Side-chain swaps in a minibinder against a CENP-V/GFA domain protein

The target is a CENP-V/GFA domain-containing protein from Alphaproteobacteria: MIRAMGGGCQCGRVRYTAEVEPEEAYLCHCRMCRKATGGVSIAYSNAPPEKVTWHSEPDWYQSSPIAHRPFCSHCGTPLGFAFLDGKGNIDITVGSFDDPTPFRPSKNYATESMLTAWTDTRHLPGMTSAENPNVVKRWEDAGLEPPE

The starting design is an 89-residue helical minibinder: GMLKILHKALKVLGEVLKEGKASPAQAAELSKLISEAEAEAGKMDSSSEAVKEIVKTIAKMRRLFQKKQYSRLSKAAGSLHAFAANNVN

The target site combines strand residues, including A4, M5, R15 and T17, with a loop running from C9 to R13 and another bearing H55. From the binder's helix 1, H7 and L10 meet H55, while L17 and K18 rest against the C9–R13 loop. From helix 4, S71, S74 and K75 hydrogen-bond to that loop's backbone, and H81, A82 and N86 lie along the strands.

Every structure and outcome here is a computed prediction, with no measured affinity behind it. Each mutant is compared with the parent, the best design up to that point.

Mutant 1. K75Q/A82N is predicted to destabilize the complex severely. In the parent, K75 hydrogen-bonds to the backbone of target Q10, and A82 sits against target M5. Glutamine removes a positive charge, and asparagine brings a polar amide to a nonpolar contact. Either could be costly, but the mutant yields no reliable bound structure to tell them apart.

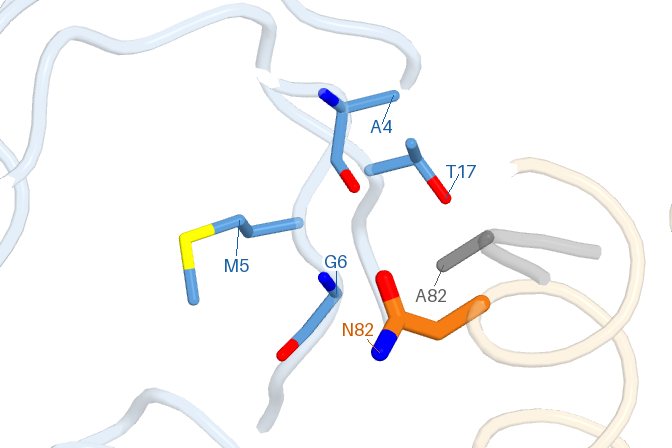
The A82N swap near target A4, M5, G6 and T17, with the old side chain gray, the new one orange and target residues blue. These views use one predicted model apiece and draw its polar contacts as dashes; only those that persist from model to model count as bonds in the text.

Mutant 2. For K18R/S79P, the prediction is a large loss of stability, with no trustworthy binding pose. K18 lies against target R13, so arginine preserves a pairing of like charges. S79 only grazes target R15 and D98, but it sits within helix 4. Proline lacks a backbone amide hydrogen and may distort this helix, which supplies much of the interface.

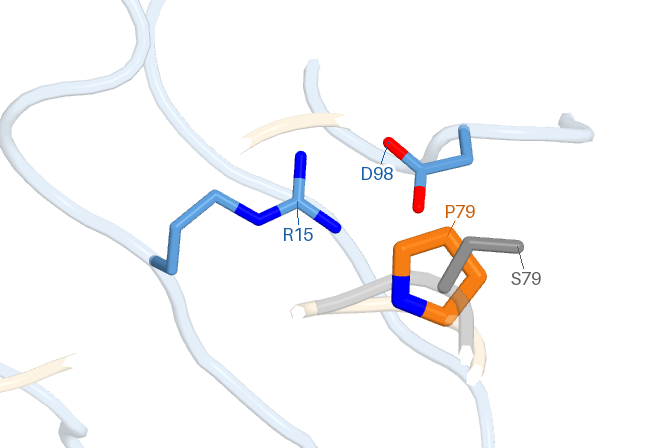
S79P, superimposed on the parent's pose, with target R15 and D98.

Mutant 3. L10F/K11G is predicted to destabilize the complex greatly, leaving the binder's placement uncertain. The parent's L10 nestles against target R15 and H55, where a rigid phenyl ring may fit less well. K11 scarcely reaches H55, yet glycine in its place could loosen helix 1.

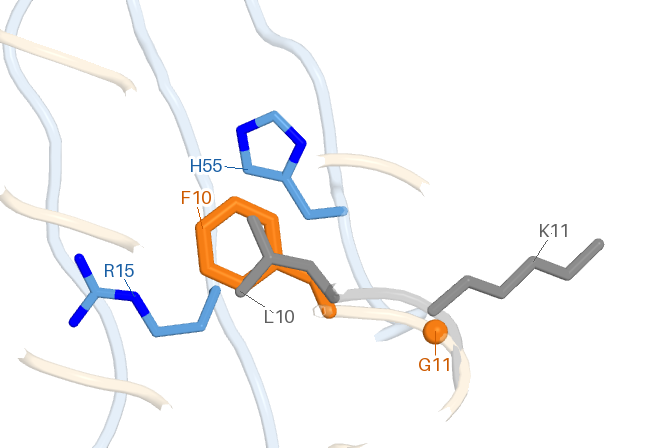
L10F and K11G beside target R15 and H55.

Mutant 4. A steep fall in stability is predicted for H7Y/A82V, and no dependable pose emerges. The parent's H7 both leans on target H55 and hydrogen-bonds to it, whereas tyrosine puts its polar group farther out. Valine at 82 remains nonpolar beside target M5, but branches close to the backbone and is less suited to a helix than alanine. Either change may spoil the fit.

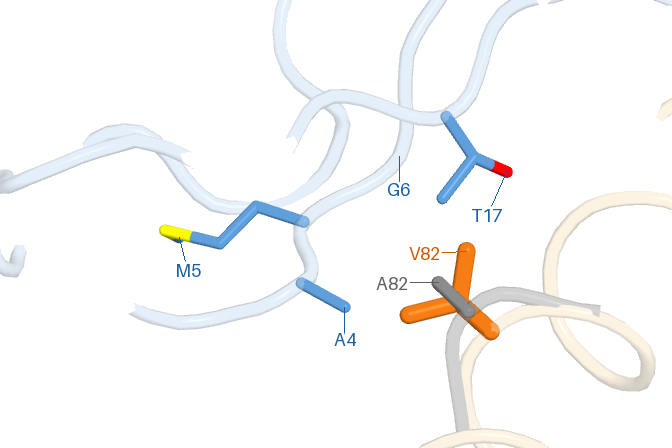
A82V with target A4, M5, G6 and T17.

Mutant 5. K18Y/A82Q is predicted to destabilize the complex. Y18 stays against target R13, as lysine does. Q82 keeps the contact with target M5, extends to G6 and hydrogen-bonds to the G6 backbone. The contacts do not explain the loss, but they show that a longer side chain can be accommodated at 82 and that an added hydrogen bond need not improve a design.

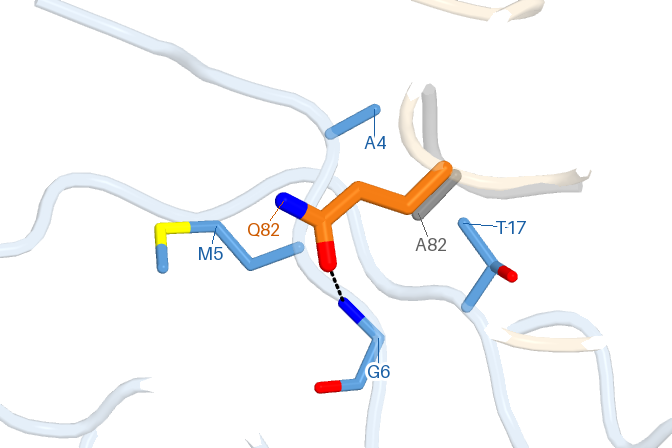
A82Q alongside target A4, M5, G6 and T17.

Mutant 6. With G14K/G78W, the modelled complex is strongly destabilized and has no well-defined arrangement. In the parent, G14 lies just within reach of target R13 and S56, and G78 of target R15 and T17. Such slight contacts need not mean spare room. These glycines may let the helices approach closely, so that large side chains would crowd the target.

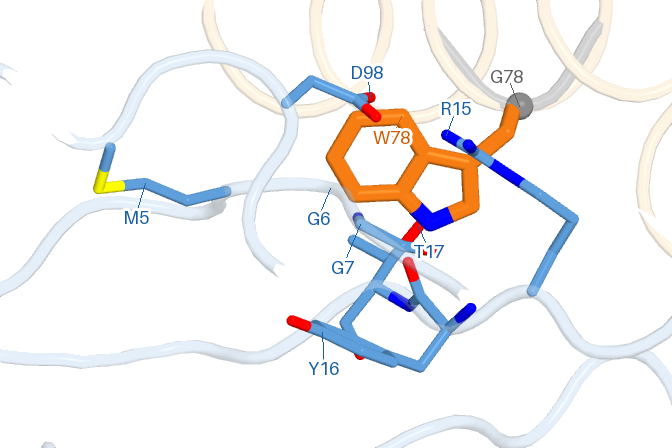
G78W, overlaid on the parent's pose, with target M5, G6, G7, R15, Y16, T17 and D98.

Mutant 7. L17I/K75H is predicted to stabilize the complex. I17 retains leucine's contacts with target G12 and R13 and also reaches C11. H75 preserves the hydrogen bond to the target's Q10 backbone and adds one to R15. Isoleucine's branching may suit the loop's contour, and a neutral histidine can accept a hydrogen bond from arginine, which charged lysine cannot. Their separate contributions are unknown, and both swaps pass into the new parent.

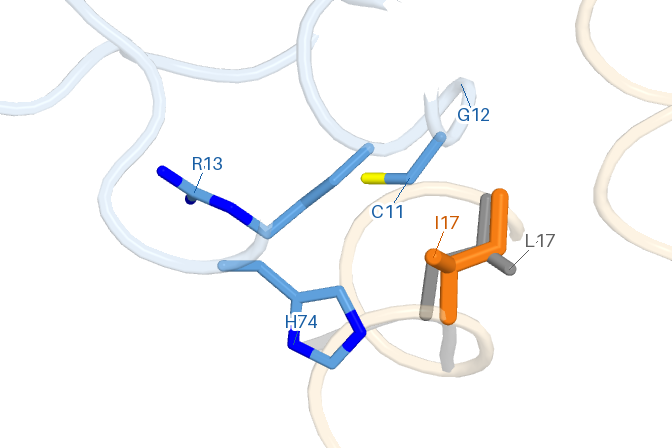
L17I next to target C11, G12, R13 and H74.

Mutant 8. S74Y/G78H is predicted to destabilize the complex sharply. The binder's S74 fits against target G12 and hydrogen-bonds to its backbone, while G78 skims target R15. With rings at both positions, the binder cannot be placed with any certainty. As in mutant 6, added bulk on this face of helix 4 may prevent a close approach.

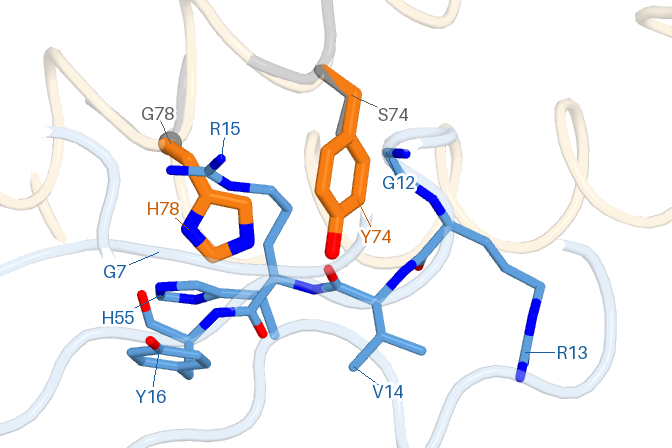
S74Y and G78H, placed on the parent's pose, with target G7, G12, R13, V14, R15, Y16 and H55.

Mutant 9. I17L/H75R lowers the predicted stability of the complex. Restoring leucine keeps the contacts with target G12 and R13 but gives up C11. R75 makes neither of histidine's hydrogen bonds and merely brushes target Q10 and R15, whose positive charge may repel it. The result supports the I17/H75 pair without showing which member matters more.

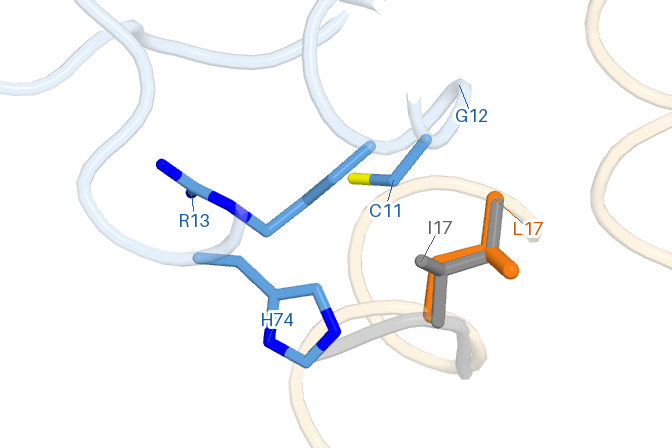
I17L beside target C11, G12, R13 and H74.

Mutant 10. H7D/H81Y leaves the predicted stability essentially unchanged. D7 still hydrogen-bonds to target H55 but no longer rests against it. Y81 covers target T17 and H55 as histidine does, without the hydrogen bond to T17. Meanwhile, the binder's K11 gains a hydrogen bond to the H55 backbone. Gains and losses may cancel, and the parent is retained.

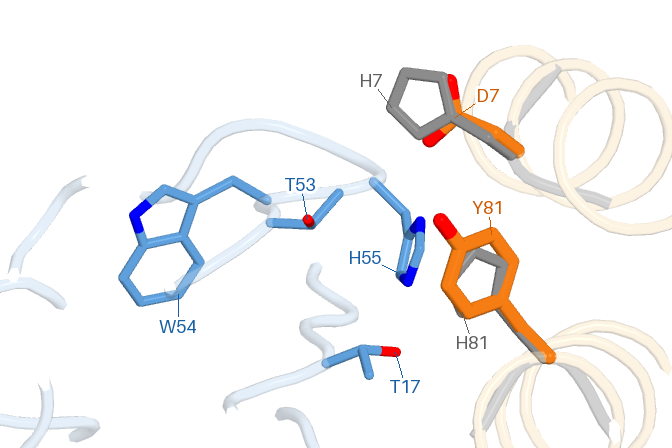
H81Y and H7D with target T17, T53, W54 and H55.

Mutant 11. G14Q/A82I is predicted to destabilize the complex heavily, and gives no credible docked structure. Glutamine adds a side chain where G14 passes near target R13 and S56. Isoleucine, like valine in mutant 4, puts a branch near the backbone opposite target M5. Crowding is plausible at either position, though neither swap is tested alone.

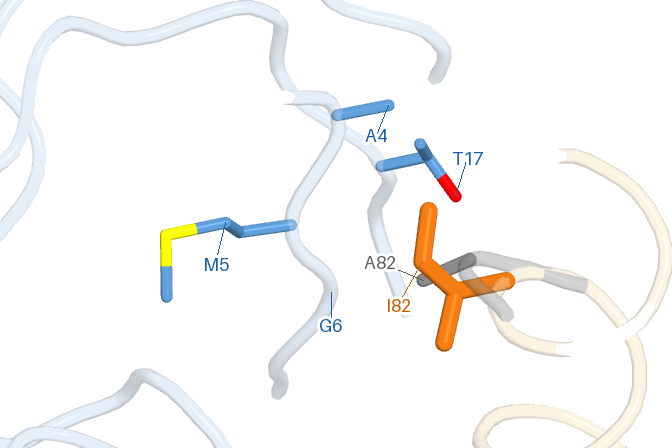
A82I near target A4, M5, G6 and T17.

Mutant 12. The complex is predicted to be less stable with H75S/N86Y. Serine, probably too short, loses the hydrogen bonds to the target's Q10 backbone and R15, keeping only a faint contact with R15. Y86 lies against target R3, giving up asparagine's contact and backbone hydrogen bond with A4. A new hydrogen bond from the binder's S79 to target D98 apparently cannot offset these losses at opposite ends of the site.

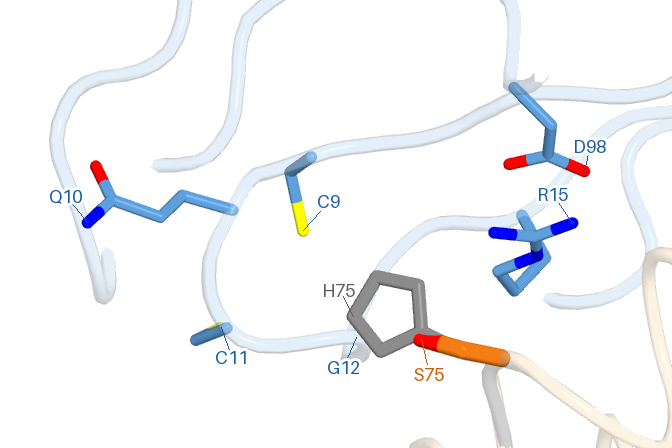
H75S with target C9, Q10, C11, G12, R15 and D98.

Mutant 13. L10Y/S71N is predicted to destabilize the complex substantially. Locally, little seems amiss: Y10 still meets target R15 and H55, and N71 keeps the hydrogen bond to the target's C11 backbone while fitting against that residue. Farther along helix 4, however, H81 loses its hydrogen bond and close contact with target T17, and A82 leaves target M5. The larger side chains may shift the binder enough to lift this part of the helix off the strands.

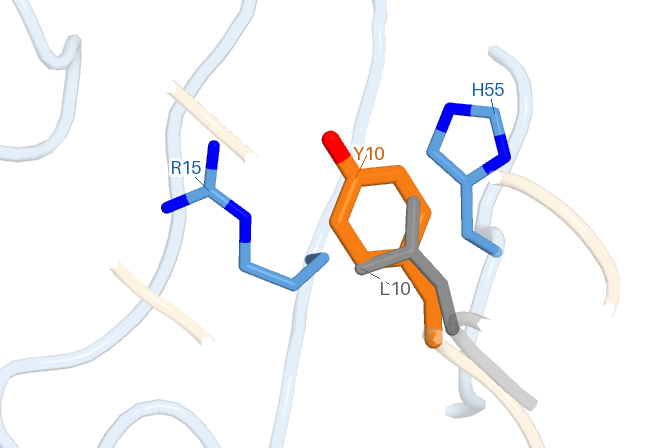
L10Y against target R15 and H55.

Mutant 14. S79H/A82S brings a large predicted destabilization. H79 remains at the fringe of target R15 and D98, and S82 still touches target M5, so the contacts offer no clear explanation. A hydroxyl beside methionine, or the loss of alanine's helical preference, might contribute. Every mutant so far that replaces A82 has fared worse, though each carries a second swap.

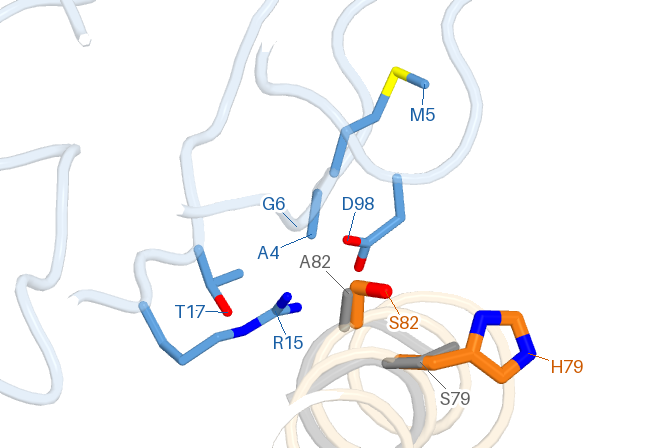
A82S and S79H with target A4, M5, G6, R15, T17 and D98.

Mutant 15. K18E/R72K is predicted to stabilize the complex. E18 keeps lysine's contact with target R13 and adds a salt bridge to it, turning a like-charge pairing into an attractive one. Neither arginine nor lysine at 72 has a lasting contact with the target. The salt bridge is the likelier explanation, although the swaps are not separated. Both are carried forward in the new parent.

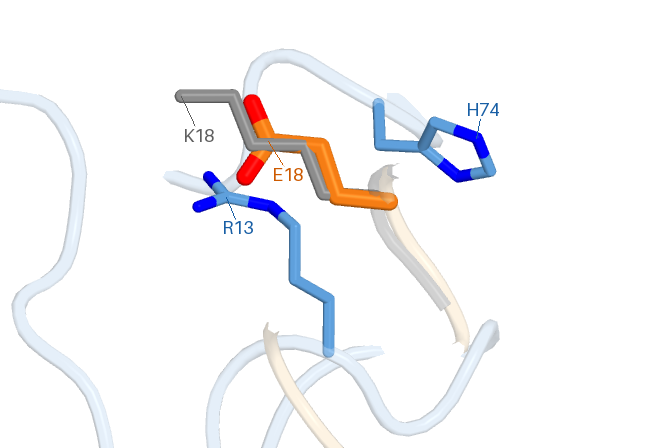
K18E with target R13 and H74.

Mutant 16. No appreciable change in stability is predicted for K60E/L73M. Position 60 in helix 3 and position 73 in helix 4 have no persistent target contact before or after the swaps. This probably explains why even a charge reversal makes so little difference, and the parent stays.

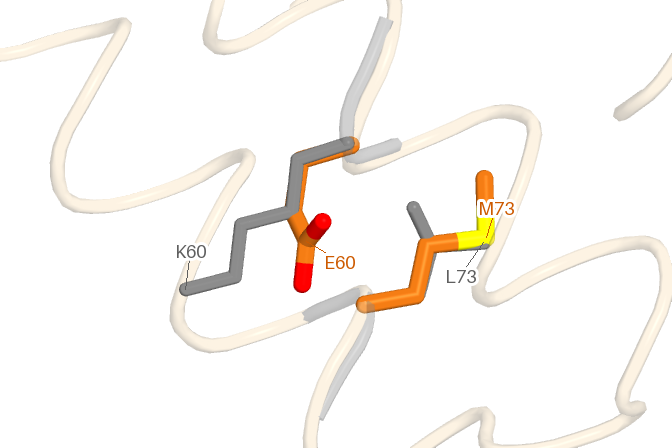
K60E and L73M, with no target residue near enough to be drawn.

Mutant 17. L10T/H81Y is predicted to destabilize the complex. The shorter threonine still touches target H55 but no longer reaches R15. Y81 again lies on target T17 and H55 without hydrogen-bonding to T17. Because H81Y is tolerated in mutant 10, suspicion falls on L10T, although H7D may compensate in that mutant.

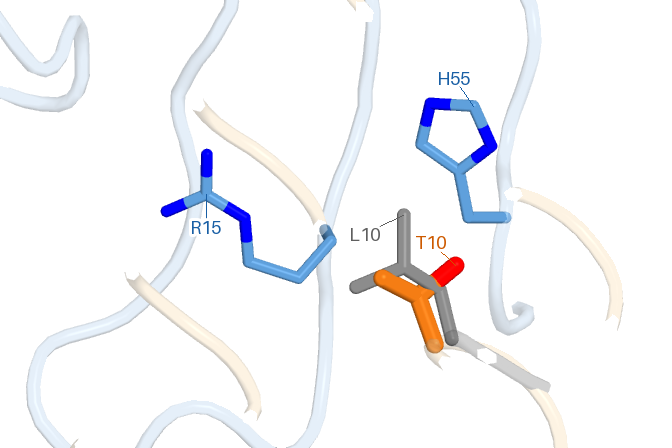
L10T near target R15 and H55.

Mutant 18. A major drop in predicted stability follows I17R/S79A. R17 keeps isoleucine's contacts with target C11, G12 and R13 and adds a hydrogen bond to the C11 backbone, while A79 loses serine's marginal contacts with target R15 and D98. Elsewhere, the binder's S71 loses its bond to the C11 backbone, and S74 loses both its bond and its close fit to G12. Arginine may displace these serines from the loop, while also bringing positive charge near R13.

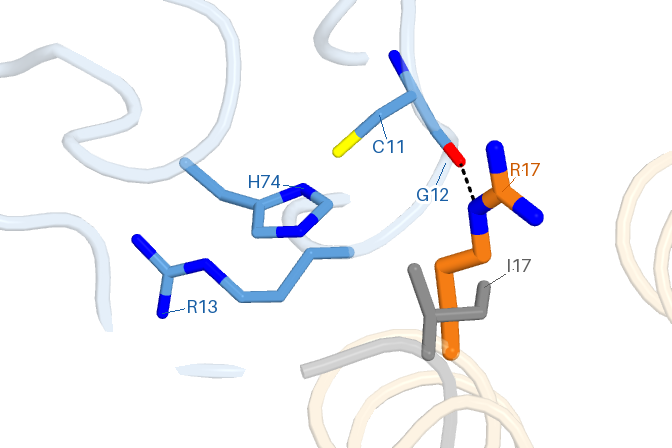
I17R with target C11, G12, R13 and H74.

The best design overall is mutant 15, which carries L17I/K18E/R72K/K75H. Its interface is modelled with confidence, and its complex is predicted to be far more stable than that of the starting design.

Its sequence is: GMLKILHKALKVLGEVIEEGKASPAQAAELSKLISEAEAEAGKMDSSSEAVKEIVKTIAKMRRLFQKKQYSKLSHAAGSLHAFAANNVN

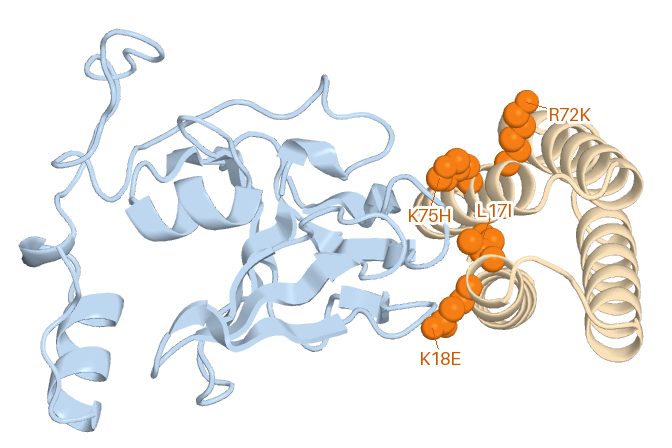
The final complex, with the target pale blue, the binder pale orange and side chains that differ from the start shown as orange spheres.

The predictions favor a binder that grips the target's C9–R13 loop with both helices. From helix 1, this calls for a branched nonpolar side chain at 17, with isoleucine spanning target C11 to R13, and an acidic one at 18 to pair with R13. From helix 4, it calls for small hydrogen-bonding serines at 71 and 74 to meet the loop's backbone, and histidine at 75 to bridge the Q10 backbone and R15.

Over the rest of the site, the models favor leucine at binder position 10, against target R15 and H55, and a hydrogen-bond partner for H55 at 7. A ring at 81 covers target T17 and H55, alanine at 82 meets M5, and asparagine at 86 bonds to the A4 backbone.

The predictions argue against adding bulk at binder G14, G78 or S74, placing a ring or a short side chain at 10, replacing A82, putting proline in helix 4, and setting positive charges opposite the target's arginines. Since all swaps come in pairs, these preferences are inferences. Above all, the models favor new contacts that leave the existing hydrogen bonds to the target's backbone intact.